Fitting an antibody Fv to a DUF1499 domain-containing protein

A binder at this site must cover exposed hydrophobic side chains while satisfying the glutamates, glutamines and backbone groups beside them. The target is a bacterial DUF1499 domain-containing protein, and the site spans two helical stretches and their adjoining loops. All structures and outcomes here are computed, and none has been measured.

Target: MFNFSGKRPENLGVTDGKLNACPGTPNCVCSQSDRPQEKIEALPAVSLDQLRQVIEGLERTTIIKQTDNYLYAEFKSKLMGFVDDVEFFHDGQAIQVRSASRLGKSDLGANRERVEMIRSAIQFM

Starting Fv: VH: EVQLVQSGAEVKKPGESLNISCKASGYTFTNYLIAWVRQLPGKGLEWMGIIRGDDGETRYSPSFQGQVTISADKSISTAYLQWRSLKASDSAVYYCARKGLYSPSFDLWGRGTLVTVSS VL: QSVLTQPPSVSGAPGQRVTISCAGSSSNVIARTKVYWYQQLPGTAPKLLIYGNNKRASGVPDRFSGSKSGTSASLAITGLQAEDEADYYCQSWDFGSSFSEVFGTGTKVTVL

Structure prediction before any mutation:
């Protein structure tokens, strides 16, 4: 099988209380965006340990980094190995989220679907 | 000792109400979730729903939504499963189980409460 | 909504290997979610056996192992012993219309 994982971005994280903006392609959602096509509701302010349990219960995930207010995970597709980079920032009132495909221009709604799956489970972990 | 202690067996008639309990000991109740699981005679395990110990937030299986009420009293580290009106088909063993802190699995179980509903 | 289907029973002689399958009825279970296994000895409460597809819980002998491929998970018991006679259940998450947890239909293991 071909593997389209791409290079892990080097500049992810929180700068001045914000995650990176989405690049404008329809394969990124961000709770801190004002653009309707990218906007997604922030997650409830549960602990990052609860969030980690949701992520660890899902397949093809790898937690890359966790601090006391930030968590970064990779989600891989089964067949081709495409990677979505998913970041979570606990700002004290909510968990801000950015879910973005590393490569390509379209995700068929995968990034939004992923965040909504996590939302449905997160308070029950 | 870390354990979940469930209330004793119940023999009831159809139409009666019931409240069974699951008391946690040996750990901090408000840090964990408690699920209720039904086992009909000779049948498998059925997840009924779950409650968060710190704020009482609940989630029900679609099959049990509206059928029972799950609640908790964190001051006494106890979760409850309640019926307003029992049916004969509610005859079963009911387990409580704790969701693990470092794994989304049920790592601690009560011994079960036998509920018999007959006329 | 989703069902985790297991064979109703499997059997083996002492020392043999048995396997128990667990198959999801939809992509909302197993394909995207990890699988857990529980043992229920006769007349007792269930006990966690395997978590995260293939990790043994504390105190579980290494003759018990879990695996997963695609939409199906499997529990294997090697070196079958009389005390392994029990009911076994898989469990995973269901992300159908709402989040829930789902147990498999259960498998009775009989030691011949």
């Amino acid at each position: 099988m071909f593997n389209f994982s791409g290079k892990r971005p080097e500049n992810l994280g929180v700068t001045d209380g914000k995650l990176n903006a989405c690049p404008g392609t329809p394969n990124c959602v961000c709770s801190q965006s004002d653009r309707p096509q990218e906007k997604i509701e922030a997650l409830p302010a549960v602990s990052l340990d609860q969030l980690r349990q949701v992520i660890e219960g899902l397949e093809r995930t790898t937690i890359i980094k966790q601090t006391d207010n930030y968590l970064y995970a990779e989600f891989k597709s089964k067949l081709m190995g495409f990677v979505d980079d998913v970041e979570f920032f606990h700002d004290g009132q909510a968990i801000q989220v950015r879910s973005a495909s590393r490569l390509g221009k379209s995700d068929l709604g995968a990034n939004r679907e992923r965040v909504e799956m996590i939302r449905s489970a997160i308070q029950f972990m | 000792e870390v354990q979940l202690v469930q209330s004793g067996a119940e023999v009831k008639k159809p139409g009666e109400s019931l409240n069974i309990s699951c008391k946690a000991s040996g750990y901090t109740f408000t840090n964990y979730l408690i699920a209720w699981v039904r086992q009909l005679p000779g049948k498998g395990l059925e997840w009924m729903g779950i409650i968060r110990g710190d704020d009482g937030e609940t989630r029900y299986s679609p099959s049990f939504q509206g059928q029972v009420t799950i609640s908790a009293d964190k001051s006494i580290s106890t979760a409850y499963l309640q019926w307003r009106s029992l049916k004969a088909s509610d005859s079963a063993v009911y387990y409580c189980a704790r969701k693990g802190l470092y794994s989304p699995s049920f790592d601690l179980w009560g011994r079960g409460t036998l509920v018999t509903v007959s006329s | 909504q989703s069902v985790l289907t297991q064979p109703p029973s499997v059997s083996g002689a002492p020392g043999q290997r048995v396997t128990i399958s667990c198959a999801g009825s939809s992509s909302n279970v197993i394909a995207r979610t990890k699988v857990y296994w529980y043992q229920q000895l006769p007349g007792t409460a269930p006990k966690l056996l395997i978590y995260g597809n293939n990790k043994r819980a504390s105190g579980v002998p290494d003759r018990f192992s879990g695996s997963k491929s695609g939409t199906s998970a499997s529990l294997a018991i090697t070196g079958l012993q009389a005390e392994d006679e029990a009911d076994y259940y898989c469990q995973s998450w269901d992300f159908g219309s709402s989040f829930s947890e789902v147990f498999g239909t259960g498998t009775k293991v009989t030691v011949l």

Numbering is sequential along each chain. Binder residues carry VH or VL, and the rest belong to the target. Each candidate is compared with the best design so far, called the reference.

Initially, VL CDR3 covers a hydrophobic patch that includes Val54, Leu58, Met117, Ala121 and Met125. VL CDR1 binds the backbone from Glu56 to Glu59, VH CDR3 meets Gln53, and VH CDR1 and CDR2 gather around Phe124.

In silico, VL Phe95Trp should greatly lower affinity. The phenylalanine rests on Leu58, Met117 and Ala121, and tryptophan adds Val54. However, VH Leu33 and VH Ile50 lose Phe124, and VH CDR2 contacts rearrange. The larger ring may gain its contact by shifting the whole Fv.

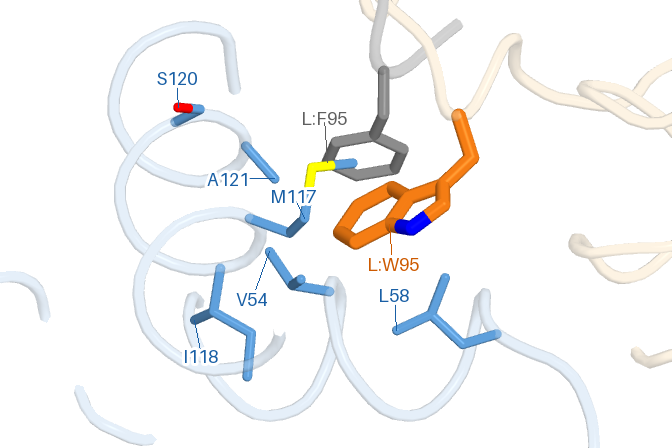
VL Phe95Trp near Val54, Leu58, Met117 and Ala121, with the old side chain gray, the new one orange and target residues blue. Each close-up shows one of several predicted models, with close polar atoms joined by dashes; the text counts only contacts that most of the models share.

VH Tyr102Phe + VH Pro104Ser + VL Phe95Tyr is predicted to be highly detrimental to binding. No reliable complex emerges. Both original VH residues only graze the target, whereas the VL edit would bring a hydroxyl into the hydrophobic patch. That is a plausible cost, though not an isolated one.

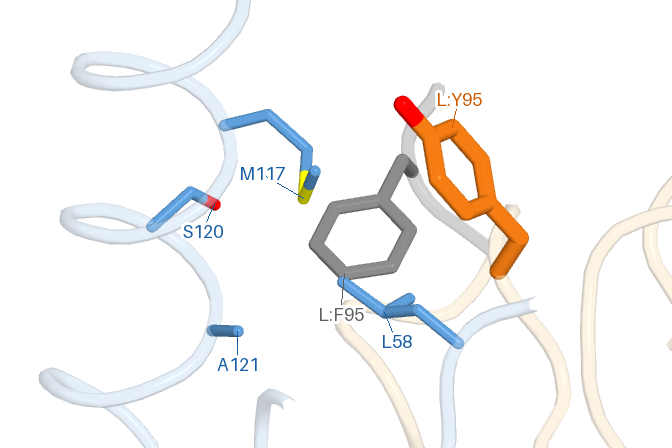
VL Phe95Tyr near Leu58, Met117 and Ala121.

Following VH Gly100Glu + VH Tyr102Ser + VL Trp93Asp, the modelled complex is much less stable. Its geometry is uncertain. VL Trp93 normally covers Val54, Gly57, Leu58 and Met125, a surface ill suited to a small carboxylate. The backbone hydrogen bond from VH Gly100 to Gln53 may also suffer.

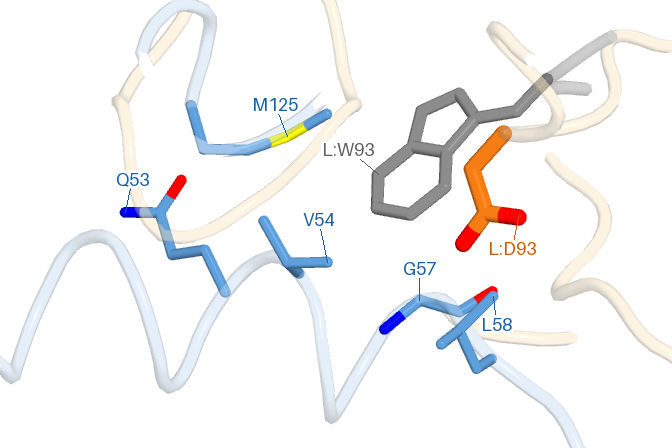
VL Trp93Asp, overlaid on the reference pose, near Val54, Gly57, Leu58 and Met125.

When VL Ala31Gly + VL Arg32Ile + VL Thr33Gly is introduced, predicted binding declines sharply. The Fv cannot be placed confidently. VL Arg32 forms a salt bridge with Glu113, lies against Met117 and pairs backbones with Glu59. Isoleucine cannot supply the charge, and flanking glycines may loosen the loop.

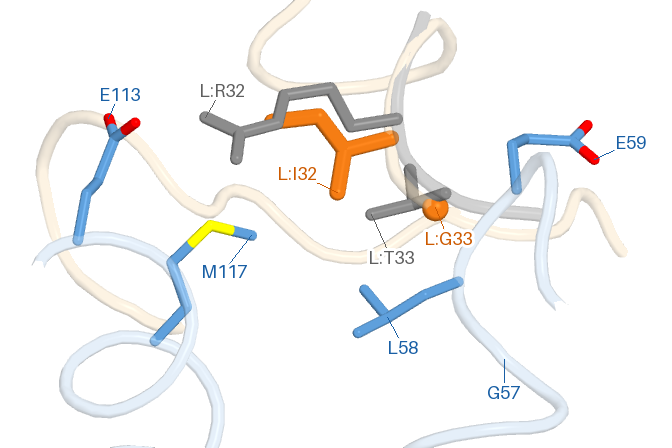
VL Arg32Ile + VL Thr33Gly, overlaid on the reference pose, near Glu59, Glu113 and Met117.

VL Arg32Pro should, by calculation, lower affinity substantially. This edit alone leaves no trustworthy pose. Proline lacks both the positive charge and a backbone NH, and it restricts the loop, so the links to Glu113 and Glu59 are probably both at risk.

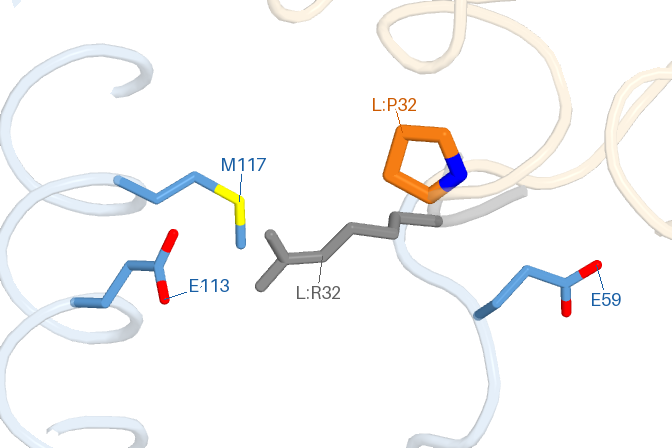
VL Arg32Pro near Glu59, Glu113 and Met117.

VH Glu57Arg + VH Pro104Leu + VL Phe99Tyr is predicted to be roughly neutral. The arginine keeps Phe124 and adds Gln123, while the leucine settles against Gln53 and Met125. The tyrosine retains Ser120, Ala121 and Met125, adds Phe124 and makes a backbone hydrogen bond to Ser120. Meanwhile, VH Arg59 loses its bond to Ser120 and VH Leu101 its bond to Gln53. Gains and losses appear to cancel, and the reference stays.

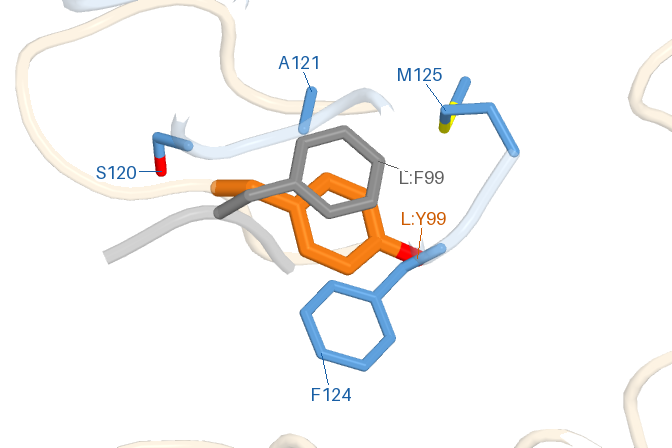
VL Phe99Tyr near Ser120, Ala121, Phe124 and Met125.

With VH Arg52His + VL Arg32Lys + VL Phe99Ile, the computed complex is far less stable. No dependable arrangement is found. Histidine may fall short of the Gln123 backbone that VH Arg52 binds, and isoleucine offers Ala121 and Met125 no flat ring. Lysine preserves the charge facing Glu113, but these companions obscure whether it could replace arginine.

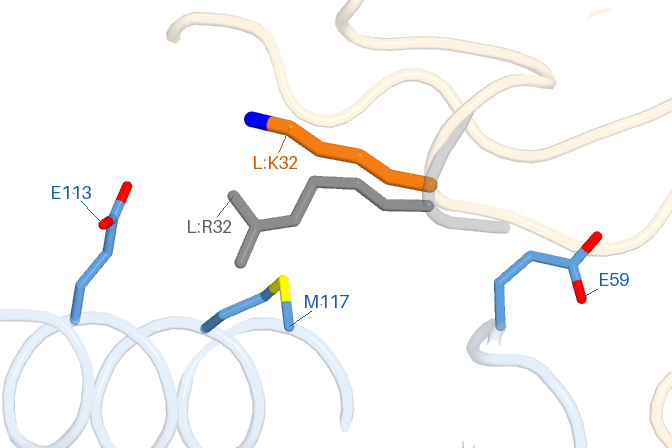
VL Arg32Lys near Glu59, Glu113 and Met117.

When VH Leu101Thr + VL Thr33Ser + VL Phe95Tyr enters the reference, predicted binding falls steeply. The pose is unresolved. VH Leu101 binds Gln53 through its backbone, and VL Thr33 only brushes the target. The recurrence of VL Phe95Tyr strengthens the suspicion that a hydroxyl is unwelcome beside Leu58 and Met117, without proving it.

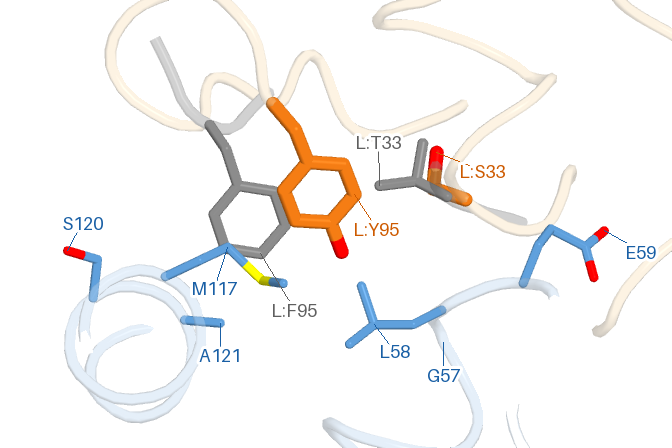
VL Phe95Tyr + VL Thr33Ser near Gly57, Leu58, Glu59, Met117 and Ala121.

In silico, VH Arg59Phe + VH Ser103Gln + VL Lys34Arg should weaken binding severely. The model offers no convincing complex. Phenylalanine cannot reproduce the hydrogen bond from VH Arg59 to the Ser120 backbone. VL Lys34 fits against Glu56 and Gly57, bonding to the backbone of each, and a broader guanidinium group may disturb that fit.

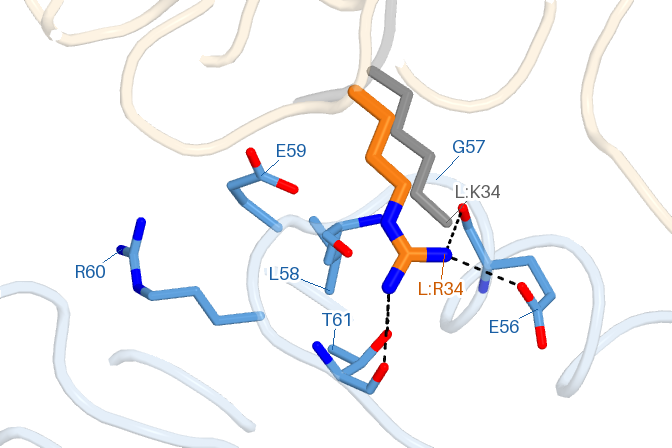
VL Lys34Arg near Glu56, Gly57 and Glu59.

VH Tyr102Thr is predicted to be beneficial for binding. This CDR3 tyrosine only skims Gln53 and Glu56, and threonine merely brushes Glu56. VH Glu57 even loses Phe124, and VH Arg59 its bond to Ser120. The contacts do not explain the gain, although a smaller residue might let the loop settle more easily. This candidate becomes the reference.

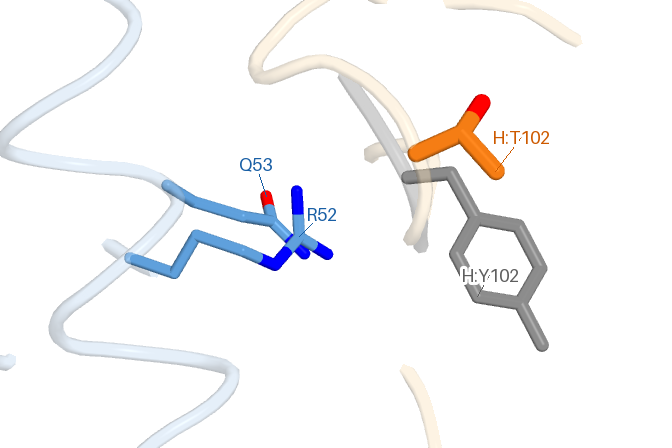
VH Tyr102Thr near the target's Arg52 and Gln53.

Following VL Phe99Tyr alone, the modelled complex is much less stable. Tyrosine gains a hydrogen bond to the Phe124 backbone but leaves Ser120. Despite added VH CDR2 contacts, VH Leu33 loses Met125 and VL Arg32 loses Met117. Accommodating the hydroxyl may disturb nearby packing. The same edit belonged to a neutral combination earlier, so its effect may depend on its surroundings.

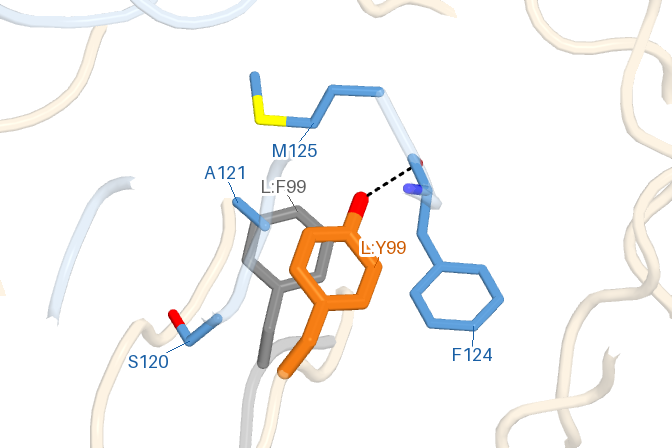
VL Phe99Tyr near Ser120, Ala121, Phe124 and Met125.

When VH Arg52Lys + VH Gly100Ser + VH Pro104Ala is introduced, predicted binding improves. Lysine rests on Gln123, which the arginine in this reference hardly reaches. Serine gives up the glycine's backbone hydrogen bond to Gln53, but alanine forms one where proline only made contact, plausibly using its newly available NH. VH Glu57 regains Phe124 and VH Arg59 its bond to Ser120, although VL Trp93 loses Leu58. No single edit can take the credit, and all three pass into the new reference.

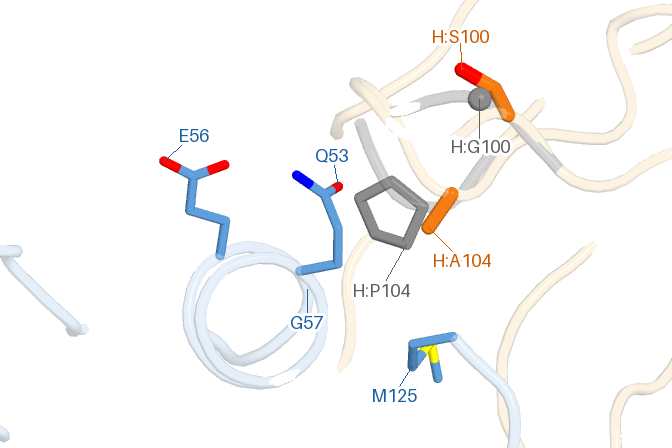
VH Pro104Ala + VH Gly100Ser near Gln53, Glu56, Gly57 and Met125.

By calculation, VH Glu57Val should leave affinity essentially unchanged. Valine keeps the contact with Phe124 but drops the glutamate's hydrogen bond to Gln123, while VH Lys99 gains one to the Phe124 backbone. The carboxylate seems dispensable here. The reference is retained.

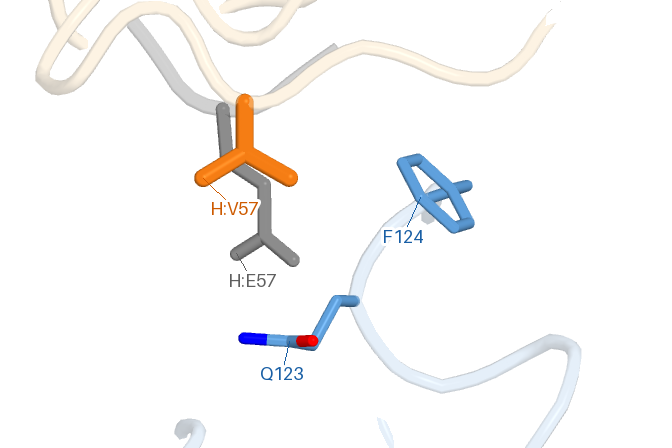
VH Glu57Val near Gln123 and Phe124.

VH Leu33Val + VL Arg32Asn + VL Thr33Asp is predicted to be strongly detrimental. No pose can be trusted. Valine shortens the side chain covering Phe124 and Met125. The VL edits remove a positive charge and add a negative one near Glu59 and Glu113, probably trading attraction for repulsion.

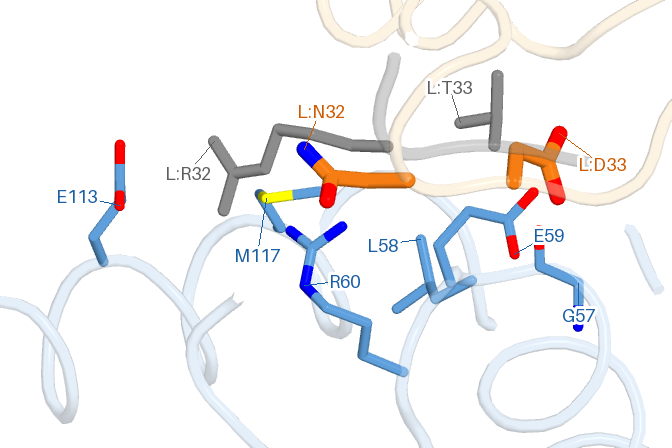
VL Arg32Asn + VL Thr33Asp, overlaid on the reference pose, near Glu59, Glu113 and Met117.

After VL Trp93Phe, the computed complex is far less stable. The Fv has no well-defined placement. In the reference, the indole spans Val54, Gly57 and Met125. Phenylalanine is also aromatic and hydrophobic, so the size and shape of the ring system probably matter.

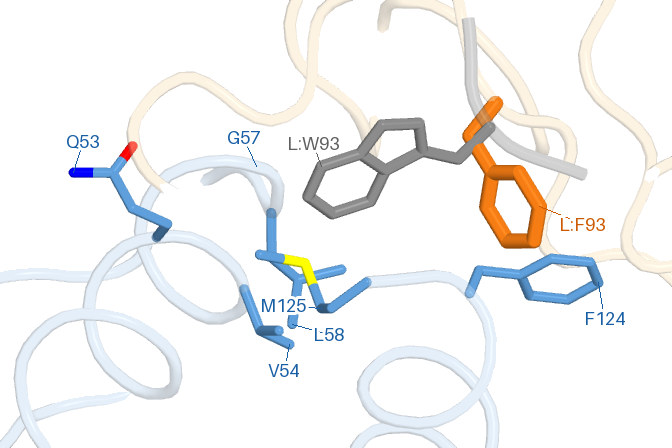
VL Trp93Phe near Val54, Gly57 and Met125.

When VH Leu33Pro + VL Arg32Leu + VL Thr33Ser is introduced, predicted binding drops markedly. Leucine preserves the backbone pairing with Glu59 and the contact with Met117, but the Glu113 salt bridge disappears. Proline scarcely reaches Phe124 and Met125, serine remains peripheral, and VH Arg59 loses its bond to Ser120. Lost charge and lost packing could both contribute.

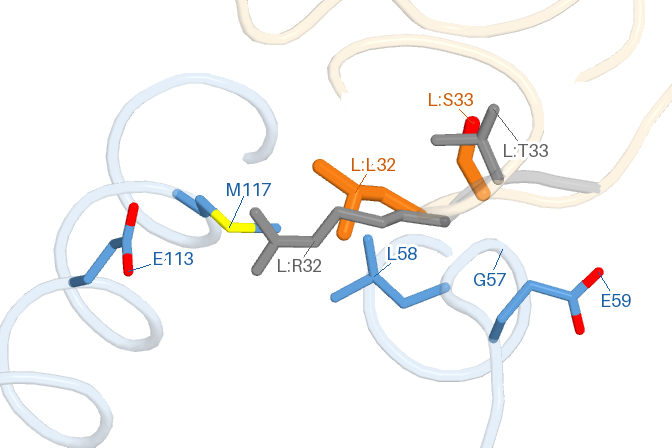
VL Arg32Leu + VL Thr33Ser near Glu59, Glu113 and Met117.

The best design overall carries VH Arg52Lys + VH Gly100Ser + VH Tyr102Thr + VH Pro104Ala, with VL unchanged. Its interface is modelled confidently, and it is predicted to bind much better than the starting Fv.

Final Fv: VH: EVQLVQSGAEVKKPGESLNISCKASGYTFTNYLIAWVRQLPGKGLEWMGIIKGDDGETRYSPSFQGQVTISADKSISTAYLQWRSLKASDSAVYYCARKSLTSASFDLWGRGTLVTVSS VL: QSVLTQPPSVSGAPGQRVTISCAGSSSNVIARTKVYWYQQLPGTAPKLLIYGNNKRASGVPDRFSGSKSGTSASLAITGLQAEDEADYYCQSWDFGSSFSEVFGTGTKVTVL

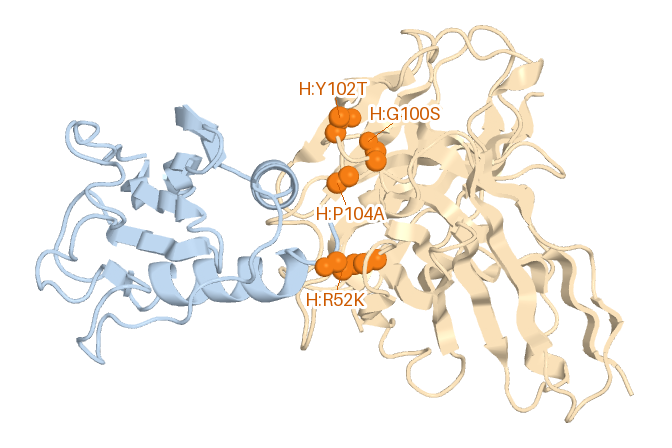
The final complex, with the target pale blue, the binder pale orange and side chains that differ from the start as orange spheres.

The predictions favor a closely fitted aromatic core: tryptophan at VL 93 over Val54, Gly57 and Met125, phenylalanine at VL 95 against Leu58, Met117 and Ala121, and phenylalanine at VL 99 beside Phe124 and Met125. They discourage resizing these rings or adding hydroxyls.

At the acidic edge, they favor retaining VL Arg32 for Glu113 and the Glu59 backbone, and VL Lys34 for the backbone of Glu56 and Gly57. Proline at VL 32 is best avoided. VL Asn53 and VL Lys68 also bind Glu59, but remain untested.

In VH, the preferred design keeps hydrophobic Leu33 and Ile50 against the target's Phe124, Arg59 bonded to the target's Ser120, and lysine at position 52 against the target's Gln123, while position 57 accepts glutamate or valine. In CDR3, the predictions favor compact side chains such as VH Thr102 and VH Ala104, in a loop whose backbone can hydrogen-bond to Gln53.